Biochemist: Which surface does this minibinder cover on its target, a nucleotidyltransferase family protein?

The target sequence is: MIPDFAQSLYDRFEREGIPLLLAGGWAVCHHGYSRYTNDIDWICSRADETRAIEFMRSLHFEIACEAMATRFHKPNHPEILPVDLIWVSPETFAKMATSPQRTGRHGDIPVIDFEALLAMKLHALKDDTERKGKDILDIRFLLGENPHAITEDRLRELCDRYAGSDAYNLVRMIP

The starting binder, 79 residues long, is: QSFQELLREYLKANRKLNPAAYKIRKLKRKGGSKSEDEKKKLAEFEREYDSLLPRLKKLEEELEKMFIERIKEEKKKKQ

Folding the sequences together gives this model.
Amino acid sequence: MIPDFAQSLYDRFEREGIPLLLAGGWAVCHHGYSRYTNDIDWICSRADETRAIEFMRSLHFEIACEAMATRFHKPNHPEILPVDLIWVSPETFAKMATSPQRTGRHGDIPVIDFEALLAMKLHALKDDTERKGKDILDIRFLLGENPHAITEDRLRELCDRYAGSDAYNLVRMIP
Amino acid sequence: QSFQELLREYLKANRKLNPAAYKIRKLKRKGGSKSEDEKKKLAEFEREYDSLLPRLKKLEEELEKMFIERIKEEKKKKQ
Repeated sequence: MIPDFAQSLYDRFEREGIPLLLAGGWAVCHHGYSRYTNDIDWICSRADETRAIEFMRSLHFEIACEAMATRFHKPNHPEILPVDLIWVSPETFAKMATSPQRTGRHGDIPVIDFEALLAMKLHALKDDTERKGKDILDIRFLLGENPHAITEDRLRELCDRYAGSDAYNLVRMIP
Repeated sequence: QSFQELLREYLKANRKLNPAAYKIRKLKRKGGSKSEDEKKKLAEFEREYDSLLPRLKKLEEELEKMFIERIKEEKKKKQ
């Protein structure tokens, strides 16, 4: 179950007309692998980047870092987890927003689909060697919880595309 | 025994940690005074969280080392 503040933040963004998609660890939980998550990740279109950052600041969040994503925190509020806005092109956002699954208290929060989640995790394996073990575990458990969601041929294709030829063996083999 | 046992412990810690973290956040959200029962529950959840989080991070490190070593071995086989 996502935190109450995350539902509230989503509701505020909806009223502002800034679309978000749930990603990261809470999306992992949604797709059947319940594991500890200590932040909340949203996908947001770069078309909305300036407006979204200004809106987060108006809600008294402060920027902790900026890179491919912008991480926010809210000082003196221990109940509010760090919030990442992950920037994607408007074209990528539109593709991800096509018929998403939904979650949240009112069934209204869109969440990235299973293949998009796998692709993001595989891409992270290529780019972030410090978290490689955690991302491999996420992929392996997601596949185990969704045994019919993807064919082996399709999984090999995603691995080759996003992470390299060795990735399939890592996510399917026991050491 | 080693990998599968570590994996089982990792999953067990994860299943306990999320609910504990959620309940801590919920009890801390409201200002004003907490009842004695609420203070007691908060302390209980904090103890569980504080004991599990370091264990989870250690298990993540141990499992990651196994994955890294496997990657190195697979690269040697391709030579």

Structural biologist: Its two helices lie across target loops around Tyr36 and Glu79, a helix bearing Gly133, Leu137 and Phe141, and the C-terminal stretch around Leu170. Every structure and binding effect we discuss is a computed prediction, not a measurement.

Biochemist: What does the binder mutation Leu63Asp do?

Structural biologist: It ranks far worse than the start. Leu63, in helix 2, rests against the target's Leu137, and with aspartate there the binder cannot be placed reliably. Putting a carboxylate against a hydrophobic side chain probably costs it water without offering a polar partner.

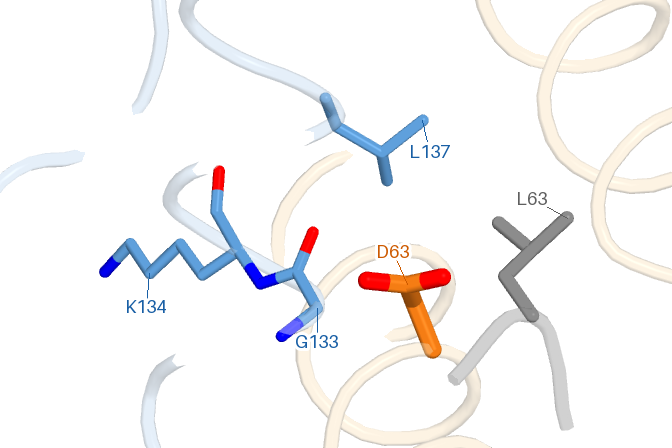
Leu63Asp is shown with target Gly133, Lys134 and Leu137, with the old side chain gray, the new one orange and target residues blue. Each close-up shows one of several predicted models, with close polar atoms joined by dashes; the text goes by what most predictions agree on, which may be fewer bonds.

Biochemist: And Leu17Phe, in helix 1?

Structural biologist: The predicted effect is strongly negative. Leu17 is among several binder residues gathered around the target's Tyr36. Phenylalanine is also hydrophobic, but its larger, flat ring may not fit the same space. With no dependable model of this complex, that remains an inference.

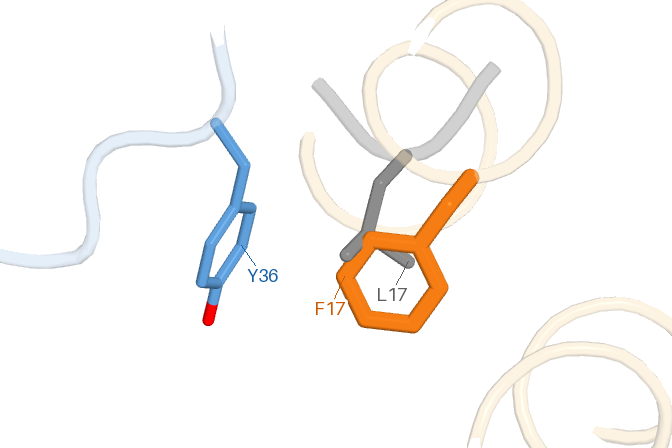
Leu17Phe is overlaid on the earlier design's pose beside target Tyr36.

Biochemist: How about Phe3Ile, Glu60Asp and Arg70Asn together?

Structural biologist: That mutant ranks far below the start. Phe3, early in helix 1, lies against target Pro175. In helix 2, Glu60 only grazes target Lys134, and Arg70 the target's last three residues. All three side chains shrink and might lose their reach, but the binding arrangement becomes uncertain, and these modest contacts don't explain so large a loss.

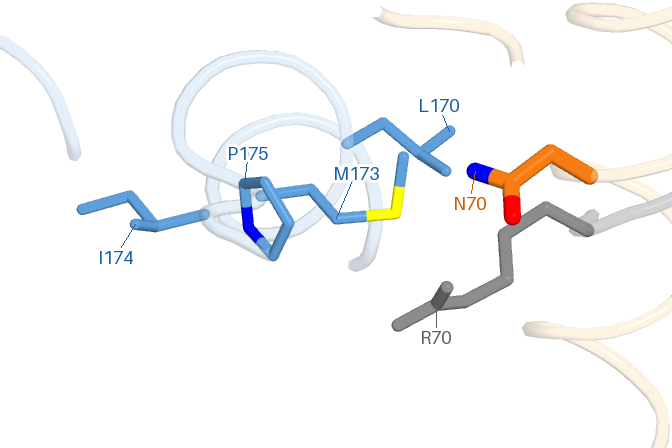
Arg70Asn is shown with target Leu170, Met173, Ile174 and Pro175.

Biochemist: What happens with Leu7Phe, Leu53Gln and Glu64Gln?

Structural biologist: It is predicted to bind much more weakly than the start. Leu7 in helix 1 meets target Phe141, while Leu53 and Glu64 in helix 2 meet target Tyr36 and Gly133, respectively. No trustworthy complex emerges. Extra bulk at 7 or polarity at 53 could be responsible, though the mutations can't be separated.

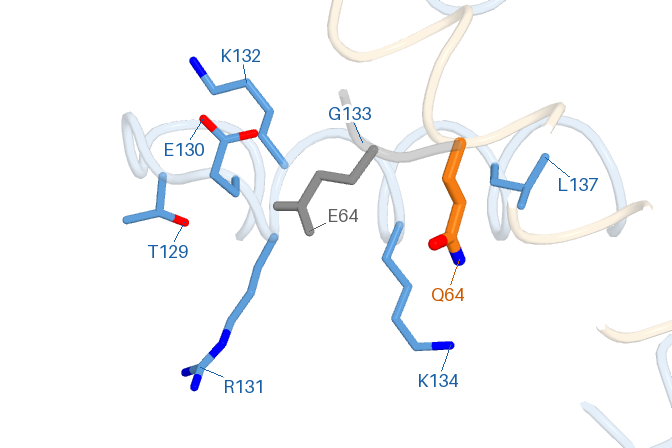
Glu64Gln is shown with target Thr129 through Lys134 and Leu137.

Biochemist: What about Tyr10Glu?

Structural biologist: This also ranks far worse. Tyr10, in helix 1, covers target Leu137, and the mutant has no well-defined placement. As at binder position 63, the likely trouble is exchanging a broad nonpolar surface for an acid beside that leucine.

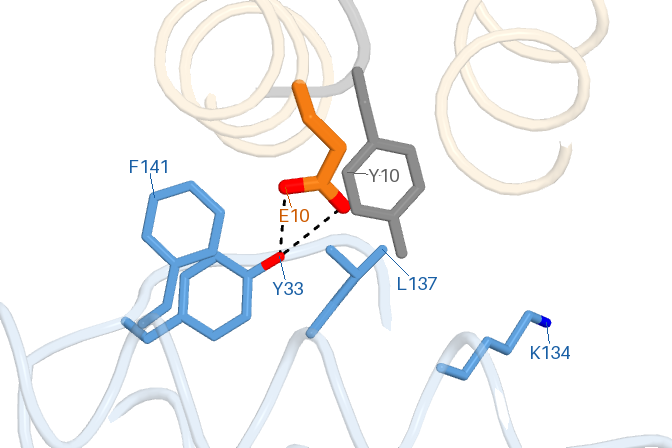
Tyr10Glu is shown with target Tyr33, Lys134, Leu137 and Phe141.

Biochemist: Take Leu11Asn, Leu53Phe and Glu60Asn.

Structural biologist: Their predicted effect is large and negative. Leu11, in helix 1, nestles against target Tyr33 and Phe141, aromatic partners that a small amide probably suits poorly. But position 53 also grows beside target Tyr36, and 60 loses its charge near target Lys134. The new contacts are too uncertain to apportion blame.

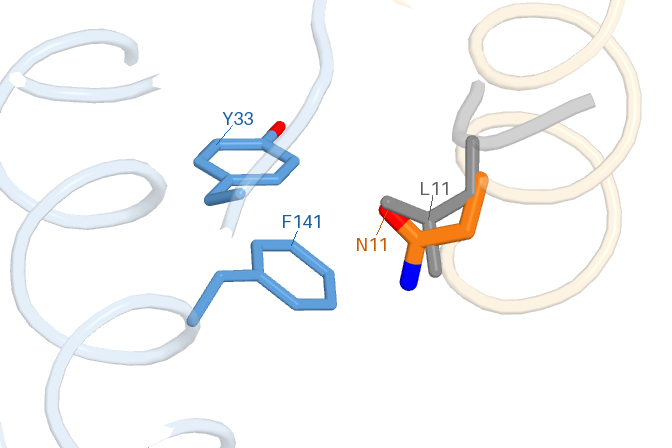
Leu11Asn is shown with target Tyr33 and Phe141.

Biochemist: And Asn14Gly, Ala21Gly and Tyr49Gln?

Structural biologist: Binding is predicted to be much weaker than at the start. All three sit near target Tyr36. From helix 1, Asn14 hydrogen-bonds to its backbone and leans on target Arg35, while Ala21 brushes the tyrosine. From helix 2, Tyr49 both lies against it and hydrogen-bonds to it. The mutant can't be positioned with confidence; it plausibly dismantles this cradle, and two glycines may also loosen helix 1.

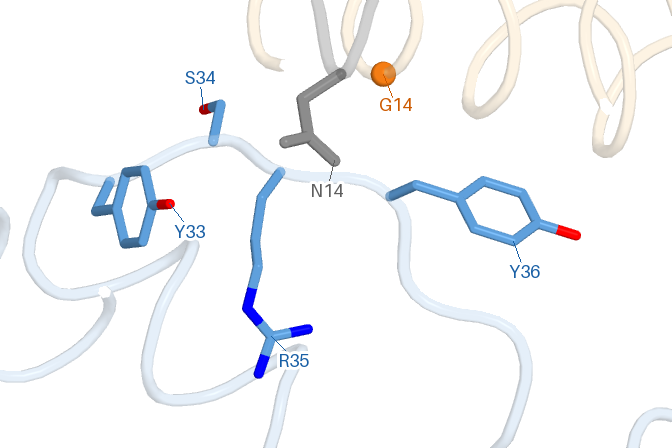
Asn14Gly is shown with target Tyr33, Ser34, Arg35 and Tyr36.

Biochemist: What does Leu53Arg do alone?

Structural biologist: It ranks far worse than the start. Leucine gives target Tyr36 a compact nonpolar neighbor, whereas arginine is long and charged. That mismatch is a reasonable guess, since the prediction leaves arginine's contacts unresolved.

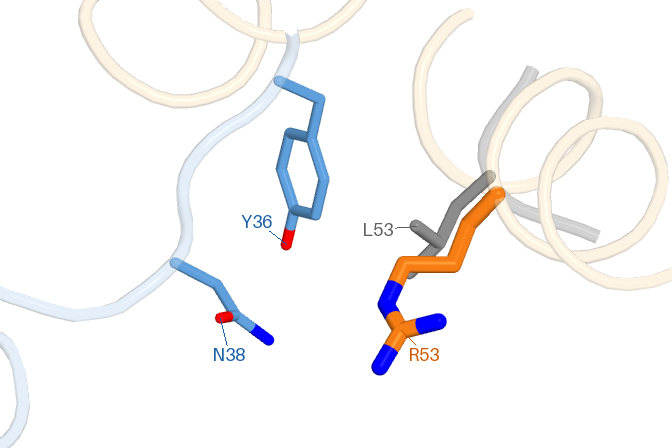
Leu53Arg is shown with target Tyr36 and Asn38.

Biochemist: And Leu17His?

Structural biologist: Again the predicted effect is strongly negative, with no reliable complex. Both a polar ring and a nonpolar one now fare badly here, suggesting that leucine's branched shape matters against target Tyr36.

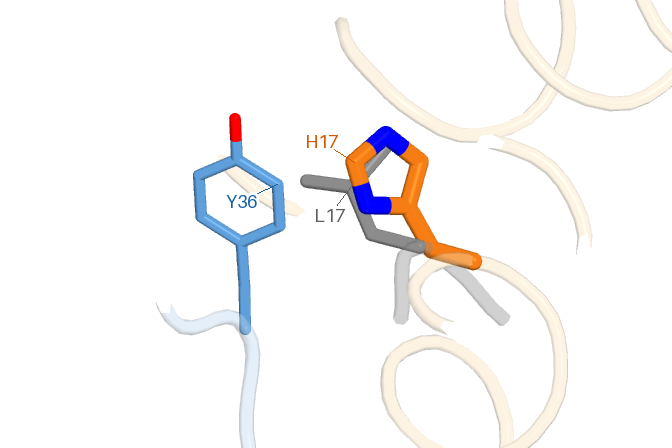
Leu17His is shown beside target Tyr36.

Biochemist: How do Glu64Trp, Arg70Trp and Lys75Arg fare, all in helix 2?

Structural biologist: The mutant ranks worse, so the start remains the best design so far. Trp64 sits on target Gly133 as glutamate does, Trp70 turns a glancing contact with target Met173 into a fuller one, and position 75 still only skims target Asp166. Elsewhere, binder Lys28 leaves target Pro78. The added aromatic surface apparently doesn't repay whatever the combination disturbs.

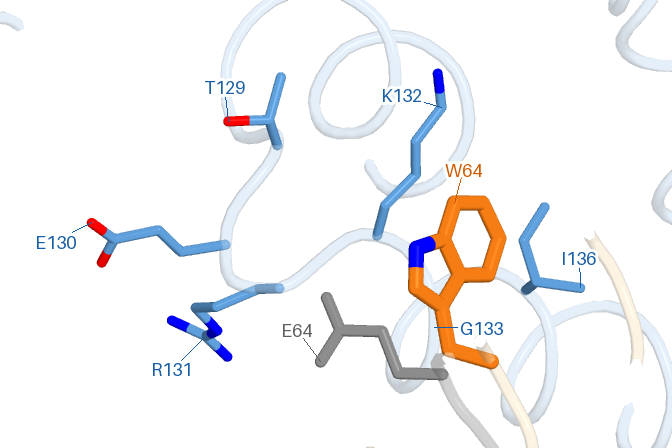
Glu64Trp is shown with target Thr129 through Gly133 and Ile136.

Biochemist: What about Leu53Glu?

Structural biologist: It is predicted to bind more weakly than the start. Glutamate gives up leucine's contact with target Tyr36 and finds no lasting partner. Binder Ala21 closes on that tyrosine, but binder Arg25 and Lys28 lose target Glu79 and Pro78. Position 53 seems to tolerate neither charge well.

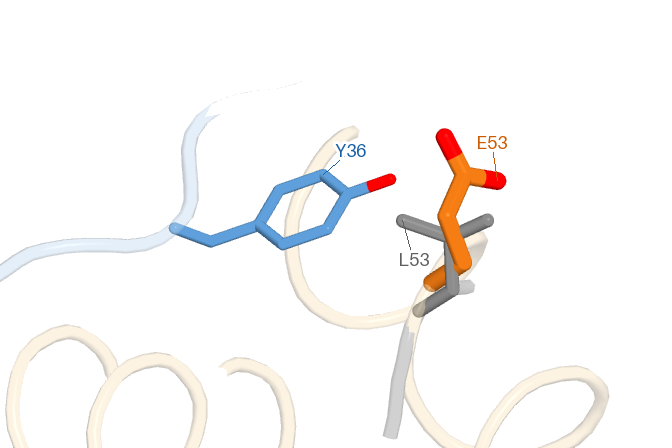
Leu53Glu is shown beside target Tyr36.

Biochemist: And Phe3Leu with Asn18Ala, both in helix 1?

Structural biologist: This ranks better and becomes the best design so far. Leu3 lacks phenylalanine's steady contact with target Pro175. Ala18 gives up hydrogen bonds to the backbone of target Arg35 and Thr37 but stays against Tyr36, now joined by binder Ala21. In helix 2, Glu64 gains a hydrogen bond to target Lys132's backbone and Ile71 reaches target Asn169, while Leu56 eases off target Tyr36 and Lys78 loses its salt bridge to target Asp166.

Small, helix-favoring alanine may let the binder seat more comfortably, outweighing the lost bonds, although neither mutation appears alone.

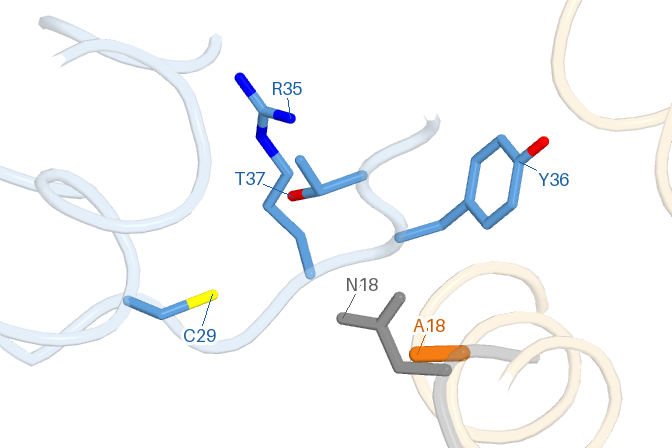
Asn18Ala is shown with target Cys29, Arg35, Tyr36 and Thr37.

Biochemist: On that background, what do Glu46Gln, Ile68Lys and Lys75Leu do?

Structural biologist: The predicted effect is negative, so these helix 2 mutations are dropped. Position 46 has no consistent partner either way. Ile68 lightly touches target Leu170, whereas Lys68 comes near target Lys132, where like charges probably repel. Leu75 forfeits the salt bridge that Lys75 makes with target Asp166 in this background. Binder Leu7 also loses target Phe141, and binder Glu64 its bond to target Lys132.

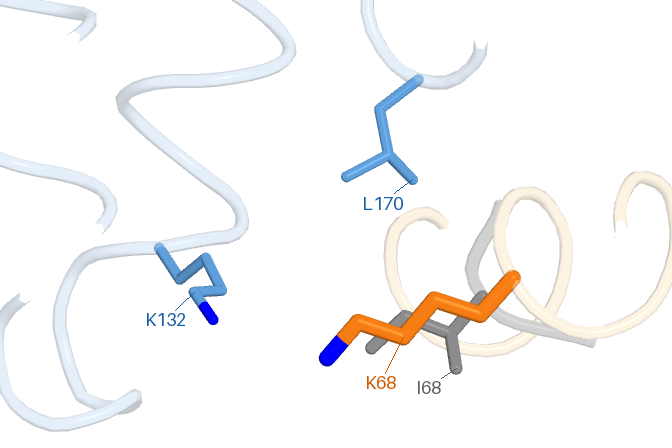
Ile68Lys is shown with target Lys132 and Leu170.

Biochemist: What about Ile71Val?

Structural biologist: It is predicted to bind more tightly and is carried forward. Valine, late in helix 2, meets the same target residues, Asn169 and Leu170. One fewer carbon might ease the fit, but the contacts don't explain the gain.

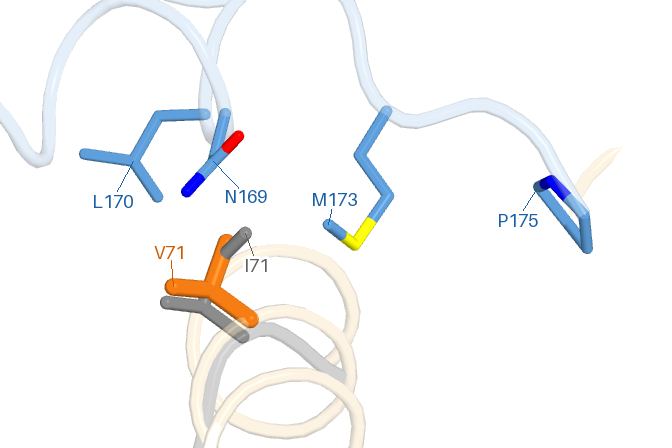
Ile71Val is shown with target Asn169, Leu170, Met173 and Pro175.

Biochemist: How does adding Arg29Lys, Glu60Tyr and Glu64Met turn out?

Structural biologist: It ranks far worse than the best design so far. Lys29, in helix 1, keeps target Glu79 but lacks arginine's salt bridge to target Asp4. Tyr60 retains target Lys134 and adds Leu137. Met64 also reaches Leu137 and stays on target Gly133, but loses glutamate's hydrogen bonds to the backbone of Lys132 and Gly133.

The binder shifts: its Asn14 and Leu17 lose their bond and contact, respectively, with target Tyr36, and its Lys28 leaves target Pro78. New contacts at one patch may be pulling it off another.

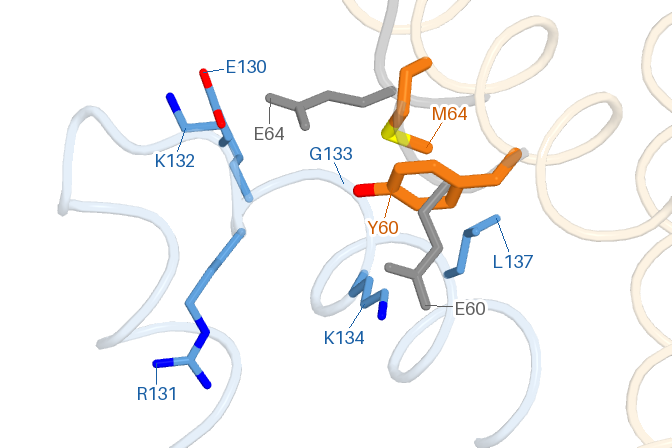
Glu64Met and Glu60Tyr are shown with target Glu130 through Lys134 and Leu137.

Biochemist: And Leu56Arg, Glu64Leu and Lys75Leu?

Structural biologist: The predicted effect is positive, and all three are kept. Where Leu56 in helix 2 only grazes target Tyr36, the longer arginine hydrogen-bonds to its backbone, despite the nearby positive charge of target Lys134. Leu64 surrenders glutamate's hydrogen bonds yet still covers target Lys132 and Gly133. Leu75 trades the salt bridge with target Asp166 for nonpolar contact with Met173.

Binder Lys57 gains a bond to target Glu130's backbone, and binder Glu60 reaches target Leu137. Binder Leu3, Leu11 and Leu53 lose contacts with target Pro175, Tyr33 and Tyr36, respectively. The new backbone bonds and nonpolar contacts plausibly outweigh the losses, but no single mutation can take the credit.

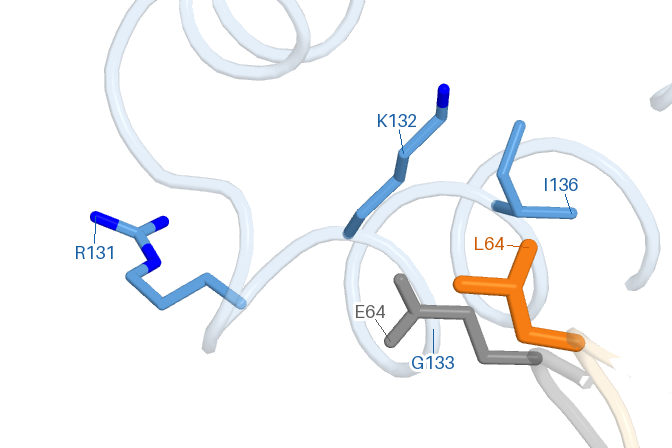
Glu64Leu is shown with target Arg131, Lys132, Gly133 and Ile136.

Biochemist: What do Leu7Glu, Asn14Gln and Lys28Gln do?

Structural biologist: Predicted binding is much weaker than for the best design so far. Glu7 stays against target Phe141 and even forms a salt bridge with Arg140. Gln14 retains target Arg35 but misses the Tyr36 backbone bond, perhaps because its amide reaches too far, and Gln28 keeps only a faint touch on target Pro78 and Glu79. Although some nonpolar contacts appear elsewhere, binder Arg56 and Lys57 lose their backbone bonds too, suggesting a disturbance well beyond helix 1.

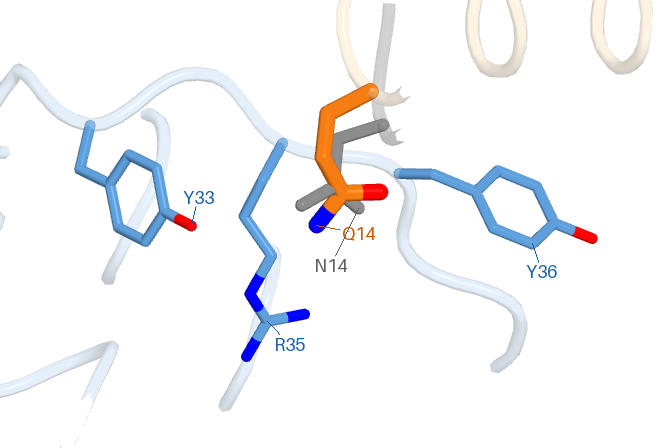
Asn14Gln is shown with target Tyr33, Arg35 and Tyr36.

Biochemist: Which design is best overall?

Structural biologist: The one carrying Phe3Leu, Asn18Ala, Leu56Arg, Glu64Leu, Ile71Val and Lys75Leu. It ranks far better than the start, and its interface is predicted with confidence.

Its sequence is: QSLQELLREYLKANRKLAPAAYKIRKLKRKGGSKSEDEKKKLAEFEREYDSLLPRRKKLEEELLKMFIERVKEELKKKQ

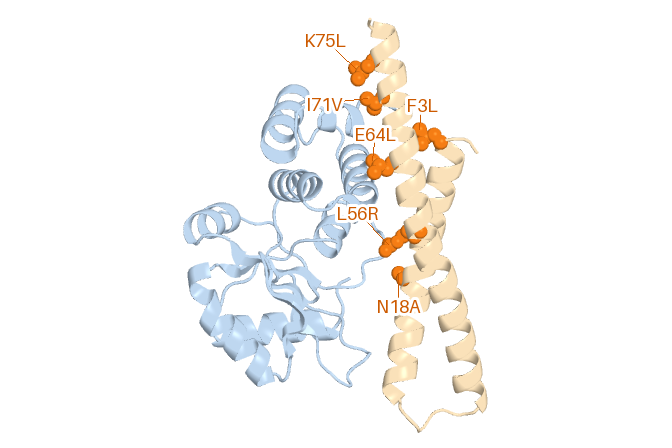
The whole final complex is shown with the target pale blue, the binder pale orange and side chains that differ from the start as orange spheres.

Biochemist: So what does this target want from a binder?

Structural biologist: The predictions favor a close fit around target Tyr36: binder Leu17, small alanines at 18 and 21, and hydrogen bonds from Asn14, Tyr49 and Arg56. They favor hydrophobic cover for target Leu137 and Phe141, supplied by binder Leu7, Tyr10, Leu11, Leu63 and Phe67. Moderate aliphatic side chains suit binder position 64, over target Gly133, and 71 and 75, near target Met173, while long basic ones at 25, 28 and 29 line the target's Glu79 loop. The choices at 18, 56, 64 and 75 have support only in combination.

The predictions disfavor acids at binder positions 10 and 63, rings at 17 and either charge at 53. More tentatively, they argue against lysine at 68, and against gaining local contacts at the expense of the hydrogen bond from binder Asn14 to the target's Tyr36 backbone.